# Substitutions in a minibinder against a Hymenobacter copper chaperone

The target is a copper chaperone from Hymenobacter, or possibly one domain of it.

Target sequence: MPPDTPAPSPTQLIRYVLQIGNMPDNDSIGRVRELLAGLGLLVDQVGIGQAEVAVAQGTNPGPEGIRQALEGNGFRLEACTAQPG

Starting binder sequence: NPPPYYPISSEETSRRVIRLWRRHIAELAGSGDPEAQENARDIRRYLERWIRRVAAERAAARRAQ

Backbone model:
Amino acid sequence: MPPDTPAPSPTQLIRYVLQIGNMPDNDSIGRVRELLAGLGLLVDQVGIGQAEVAVAQGTNPGPEGIRQALEGNGFRLEACTAQPG
Amino acid sequence: NPPPYYPISSEETSRRVIRLWRRHIAELAGSGDPEAQENARDIRRYLERWIRRVAAERAAARRAQ
């Protein structure tokens, strides 16, 4: 039986690609990076309007947790796309 | 003068994240579940690559000062 089970595992690494509003300049990049890292995410890249992060499934704050943190700091989460590795 | 928009050190935040992920890796490795143990190895490899990247970014930032 092949091991490619589609059901999510709480022990897997997950990547999120975030589309983020209200990031007008380079200062916003640094602020978003620190904010996301403060949630326990591994921030791979942050650019204007976009971030890529990795989480372990068991410690994942979820798209809702990410949205609350960003919007509490003046940013807007416009999209959150999970990538399976 | 306080820094304008970075009151929390990037190094301090990185240390907290690394500690969290190392604890999670240890929990997976110690779970007794072979799939969790394999995931722990993959996650550790990812974390180690990330640590090297952060160290390189900090070295580049110091050079720019």
């Amino acid at each position: 039986m092949p091991p490619d089970t589609p059901a999510p595992s709480p022990t897997q690494l997950i990547r999120y690609v975030l589309q983020i509003g209200n990031m007008p300049d380079n200062d916003s990049i640094g602020r978003v990076r620190e904010l996301l890292a403060g949630l326990g995410l591994l921030v791979d890249q942050v650019g204007i309007g976009q971030a890529e992060v990795a989480v372990a499934q068991g410690t994942n704050p979820g798209p809702e947790g990410i949205r609350q943190a960003l919007e509490g700091n003046g940013f807007r989460l416009e999209a959150c796309t999970a990538q399976p590795g | 003068n306080p820094p304008p928009y970075y009151p929390i050190s990037s190094e301090e935040t990185s240390r907290r994240v690394i500690r969290l992920w190392r604890r999670h890796i240890a929990e997976l490795a110690g779970s007794g579940d072979p799939e969790a143990q394999e995931n722990a190895r993959d996650i550790r490899r990812y974390l180690e690559r990330w640590i090297r990247r952060v160290a390189a970014e900090r070295a580049a930032a110091r050079r720019a000062q």

All structures and effects described here come from computation, and none has been measured in an experiment.

## Candidate 1: Y5D and T13H

Y5D with T13H ranks lower than the starting design, which remains the parent sequence. In the binder's first helix, T13 hydrogen-bonds to target E34 and rests against target A37, while loop residue Y5 has no stable contact. Histidine may fit poorly in threonine's place, but the candidate cannot be placed reliably, and either substitution could be responsible.

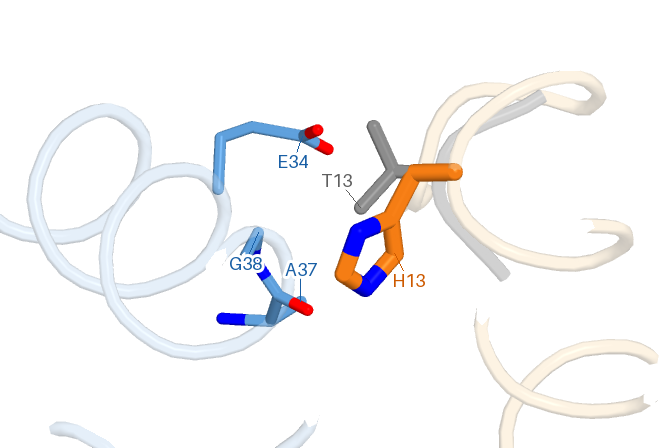
T13H overlaid on the parent's pose, with the old side chain gray, the new one orange and target E34, A37 and G38 blue. Only one of the repeated predictions is pictured each time, with dashes for its possible hydrogen bonds; only those that persist from model to model count as bonds in the text.

## Candidate 2: Y6K

With Y6K, predicted binding is essentially unchanged, and the parent sequence stays. The binder's loop tyrosine only grazes target G30, and lysine is similarly marginal beside target Q45 and V46.

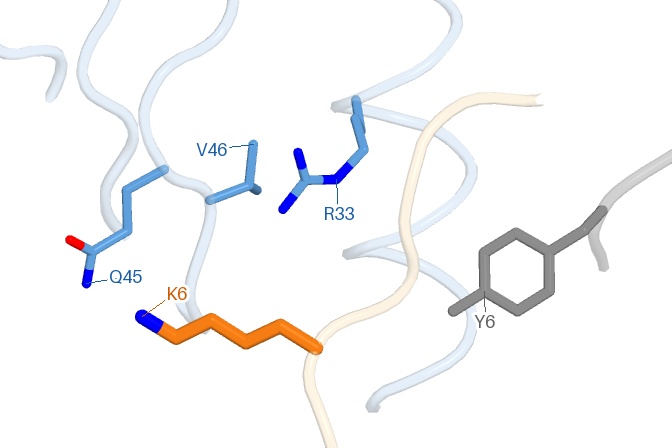
Y6K near target R33, Q45 and V46, with the parent overlaid on the new pose.

## Candidate 3: Y6H, T13W and N39Y

Combining Y6H, T13W and N39Y sends computed binding far down, leaving no dependable pose. Large rings replace binder T13, which hydrogen-bonds to target E34, and second-helix N39, which hydrogen-bonds to target T11. Crowding at these polar contacts is plausible, though no substitution is isolated.

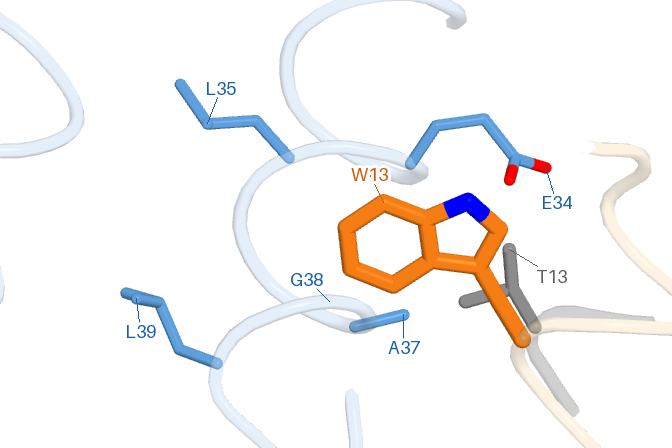
T13W overlaid on the parent's pose beside target E34, L35, A37, G38 and L39.

## Candidate 4: I8L, H24Y and N39D

I8L, H24Y and N39D together improve predicted binding and enter the parent sequence. In the first helix, H24 lies against target A56 and T59. The longer tyrosine keeps the A56 contact, packs against target G58 and hydrogen-bonds to both its backbone and target Q12.

Binder D39 gives up asparagine's bonds to target T11 and joins binder I43 against target Q12, while loop residue L8 brushes target R33. The new contacts around Q12 may explain the gain, but the credit is shared.

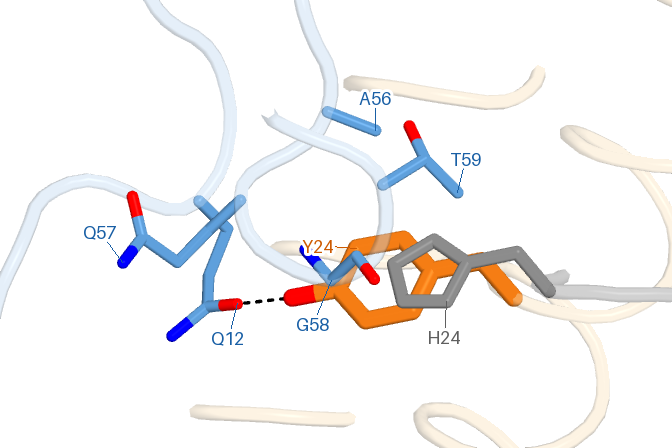
H24Y with target Q12, A56, Q57, G58 and T59.

## Candidate 5: P7Q and A55R

The candidate with P7Q and A55R ranks higher, and both are carried forward. Binder loop position 7 keeps its backbone hydrogen bond to target R33, and the longer glutamine also reaches target I29. Position 55 in the second helix has no lasting contact either way, so Q7 is the likelier contributor, although it is not tested alone.

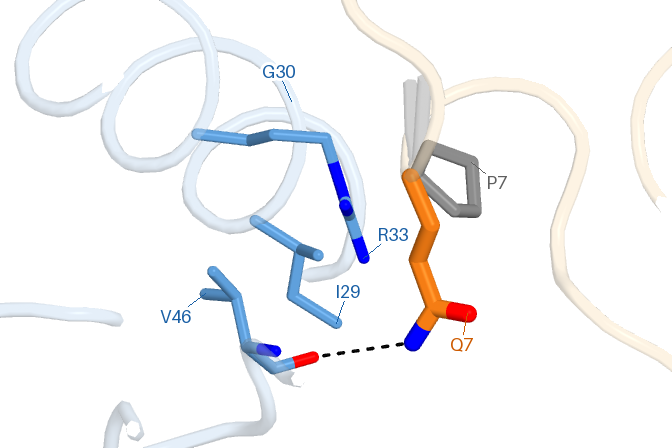
P7Q with target I29, G30, R33 and V46.

## Candidate 6: S9F

S9F greatly reduces predicted binding. The binder's loop serine sits at the edge of target R33, E34 and A37, and phenylalanine yields no trustworthy pose. There is probably too little room for a ring against this target helix.

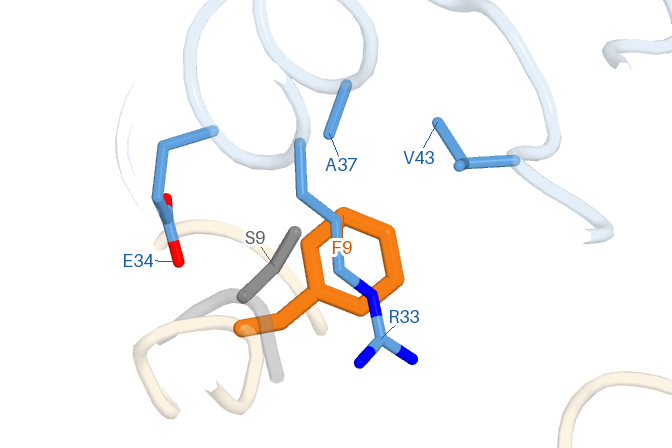
S9F with target R33, E34, A37 and V43.

## Candidate 7: S10D, W21K and L28G

The combination of S10D, W21K and L28G is far inferior by the score, and its placement is uncertain. Binder S10 hydrogen-bonds to target E34, which aspartate could repel. Binder W21 covers target L13, L42, A54, V55 and A56, a nonpolar patch ill suited to lysine's charge. Glycine removes binder L28's contact with target Q12 and may loosen the first helix. Any of these could contribute.

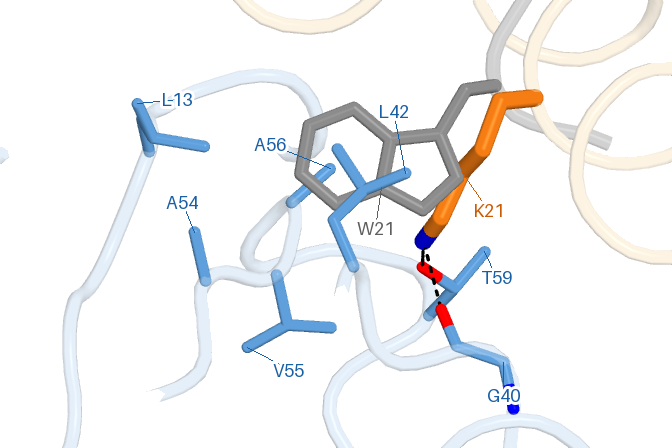
W21K with target L13, G40, L42, A54, V55, A56 and T59.

## Candidate 8: Y6K

On the present parent sequence, Y6K ranks lower. Tyrosine's faint contact with target G30 disappears, and binder Y24 stops packing against target Q12, although binder R53 gains contacts with target D44. Since this substitution is neutral in the starting design, its cost appears to depend on the surrounding sequence.

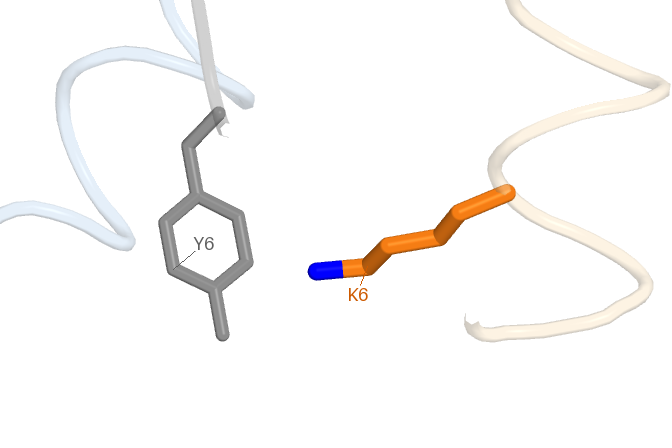
Y6K, with no target residue near enough to draw.

## Candidate 9: S9I, V17T and R55A

Computed binding goes down sharply with S9I, V17T and R55A. First-helix V17 packs against target A37 and G40, whereas the similarly sized but polar threonine hydrogen-bonds to the A37 backbone. Binder position 9 stays marginal and 55 stays out of contact. Binder Y6 gains target N26, but Y24 loses its packing on target Q12. Lost packing is a possible cause.

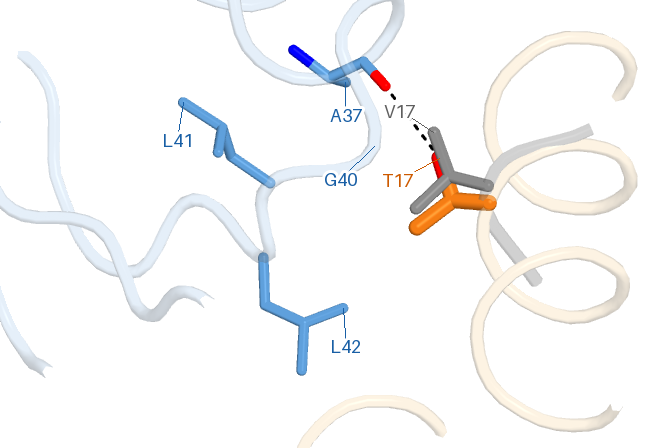
V17T with target A37, G40, L41 and L42.

## Candidate 10: Y5A and W21H

Y5A with W21H is superior by the score and becomes the parent sequence. Histidine retains tryptophan's contacts with target L42, V55 and A56, gives up L13 and A54, and moves the hydrogen bond from the target's G40 backbone to that of A56.

Binder I43 now also meets target A56, and binder Y6 meets target D27. The smaller ring may let its neighbors settle closer, though an indirect effect of Y5A, which makes no steady contact, remains possible.

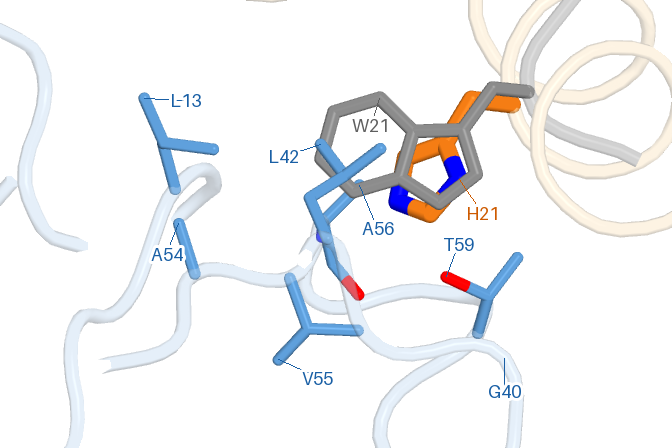
W21H with target L13, G40, L42, A54, V55, A56 and T59.

## Candidate 11: Y6F, L20V and L47F

With Y6F, L20V and L47F, the candidate ranks far lower and has no reliable docking. In the parent sequence, Y6, L20 and L47 touch target D27, T59 and L42, respectively. The substitutions look conservative, yet they remove a hydroxyl, put a branched valine in a helix and add bulk beside L42. Their effects cannot be separated.

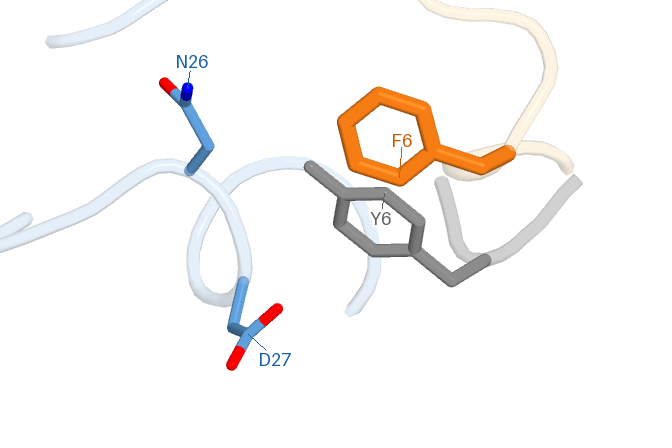
Y6F overlaid on the parent's pose beside target N26 and D27.

## Candidate 12: Y6K, L20E and H21W

Predicted binding is much reduced by Y6K, L20E and H21W together. Tryptophan recovers its earlier contacts, but K6 loses target D27, and E20 merely skims target G40 where leucine rests on target T59. Binder Q7 also loses target I29 and R33, and S10 loses its backbone bond to target E34, suggesting a loosened binder loop.

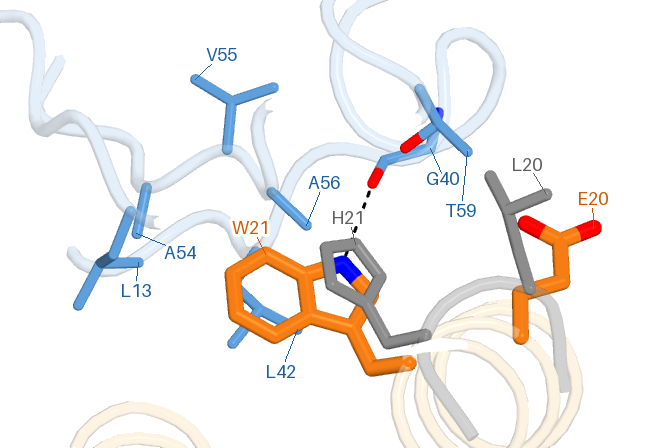
H21W and L20E with target L13, G40, L42, A54, V55, A56 and T59.

## Candidate 13: T13V, D39N and R53K

T13V, D39N and R53K bring computed binding steeply down. Valine still touches target A37 but lacks the hydroxyl that bonds to target E34. In the second helix, K53 keeps a bond to the target D44 backbone without arginine's salt bridge, while N39 still meets target Q12. Binder S10 and Q7 also lose target E34 and I29, respectively. Weaker pairing with the two target acids is a likely explanation.

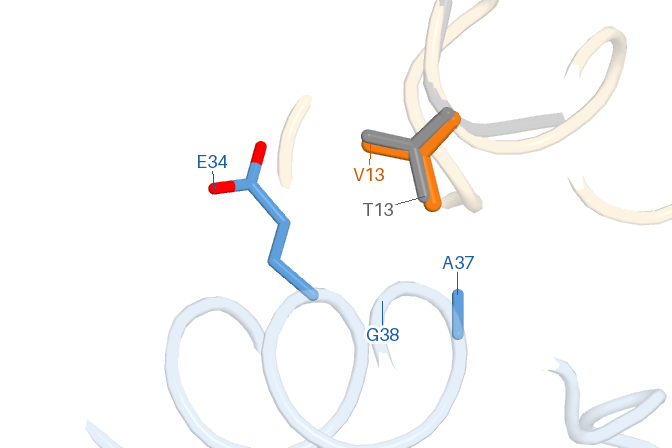
T13V with target E34, A37 and G38.

## Candidate 14: P3I

P3I improves predicted binding and joins the parent sequence. Proline in the binder's N-terminal loop scarcely reaches target R33, whereas isoleucine packs against it, presumably using the nonpolar stretch of the arginine side chain.

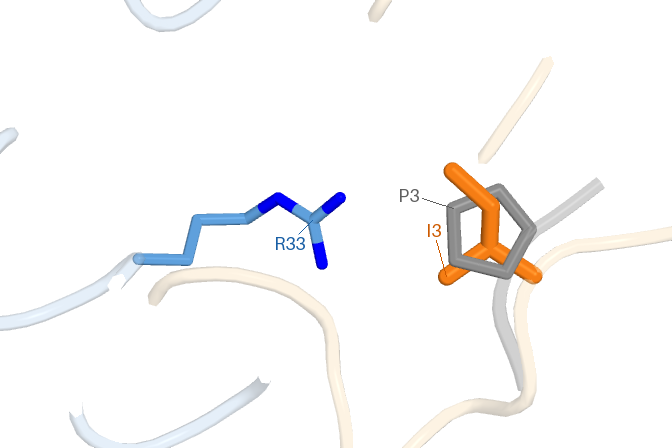
P3I with target R33.

## Candidate 15: Y6K and L20G

Y6K with L20G ranks about level with the parent sequence and is not kept. Lysine trades packing on target D27 for a light touch on G30, and binder R16 loses its bond to the target G38 backbone. Binder L20 is already peripheral here, but the contacts do not explain why the other losses cost so little.

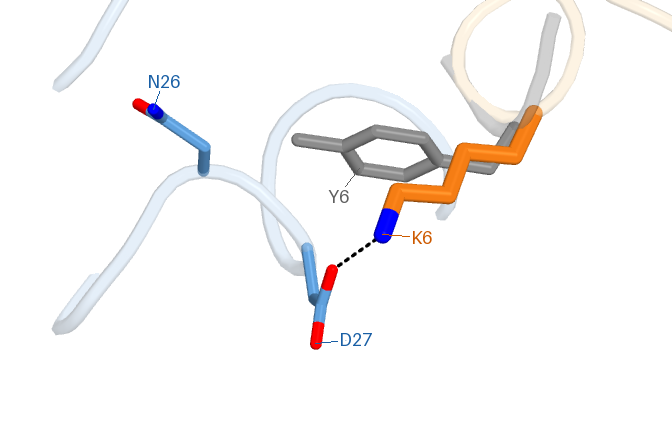
Y6K with target N26 and D27.

## Candidate 16: L8I

The reversion L8I is far inferior by the score. Both isomers only graze target R33, with isoleucine also near E34, yet binder Y6, Q7 and R16 lose contacts with target D27, I29 and G38, respectively. Isoleucine branches closer to the backbone and may reshape the loop.

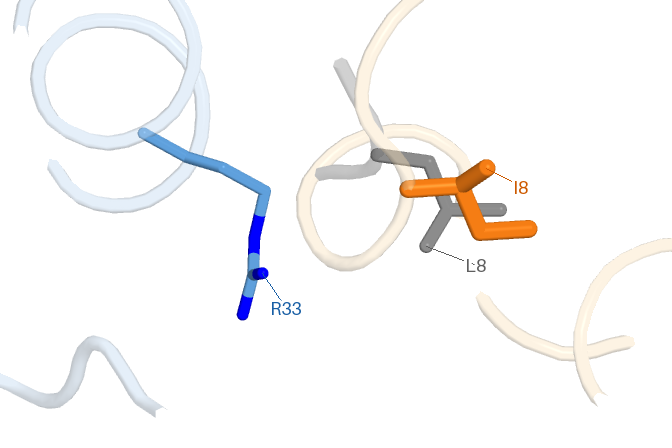
L8I with target R33.

## Candidate 17: I3D and R53Y

With I3D and R53Y, predicted binding is greatly reduced. Aspartate loses isoleucine's packing on target R33 despite its complementary charge. Neutral tyrosine bonds to the target D44 backbone but cannot form arginine's salt bridge. Binder Y24 gains target T59 and loses its bond to target Q12, and binder Y6 and R16 lose contacts too. Either substitution could drive the decline.

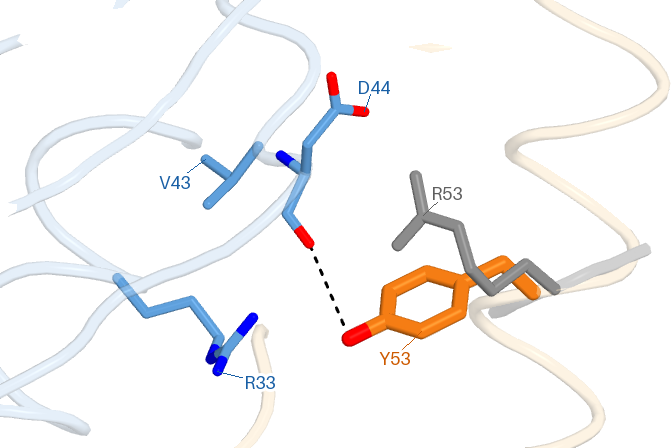
R53Y with target R33, V43 and D44.

## Candidate 18: S9A

S9A leaves computed binding about the same, so serine stays. Alanine packs against target R33, which serine only brushes. Alongside the phenylalanine and isoleucine candidates, this suggests that small size matters more than a hydroxyl at binder position 9.

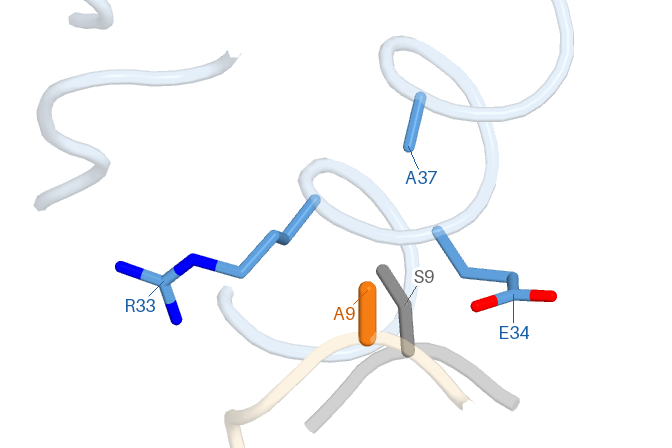
S9A with target R33, E34 and A37.

## Candidate 19: Y6K and E57Q

The pair Y6K and E57Q is roughly equivalent by the score and is not adopted. Lysine makes only glancing contact with target D27 and G30, and second-helix position 57 remains off the interface. Binder R53 loses packing on target D44 but keeps the salt bridge, perhaps the more important interaction.

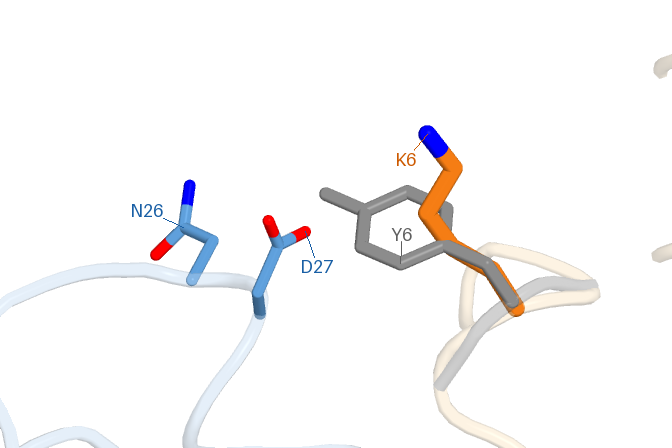
Y6K beside target N26 and D27.

## The final design

Candidate 14 is the best overall and ranks far higher than the start, with a confidently predicted interface. It carries P3I, Y5A, P7Q, I8L, W21H, H24Y, N39D and A55R.

Final sequence: NPIPAYQLSSEETSRRVIRLHRRYIAELAGSGDPEAQEDARDIRRYLERWIRRVRAERAAARRAQ

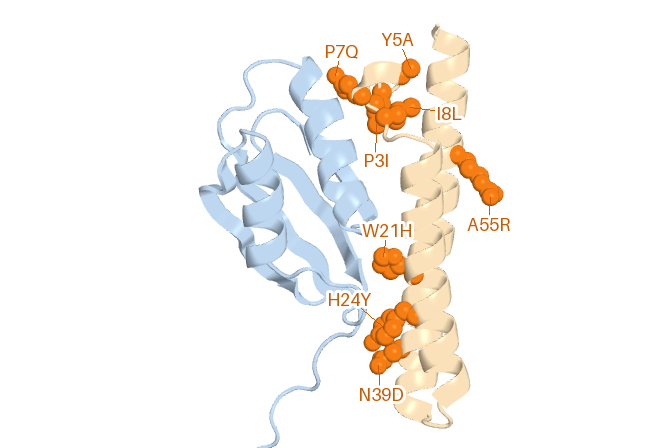
The final complex, with the target pale blue, the binder pale orange and side chains that differ from the start as orange spheres.

## What the target wants from a binder

The predictions favor a nonpolar and aromatic center around target L42, supplied by binder V17, H21, Y46, L47 and W50, although Y46 and W50 are never varied. Rings that also hydrogen-bond suit this surface: binder H21 bonds to the target A56 backbone, Y24 to target Q12, Y46 to target D44 and W50 to the target V43 backbone. Binder D39 and I43 add packing against Q12.

The target's acids appear to need specific partners, with small hydroxyl side chains at binder positions 10 and 13 for E34 and arginine at 53 for D44. In the binder's loop, the predictions favor isoleucine at 3 against target R33, glutamine at 7 against target I29, leucine at 8 and a small residue at 9. Position 6 is often more forgiving.

The clearest things to avoid are phenylalanine at binder position 9 and isoleucine at 8. Evidence from combined substitutions also argues against rings or valine at 13, aspartate at 3 or 10, threonine at 17, lysine at 21 and any loss of the salt bridge at 53.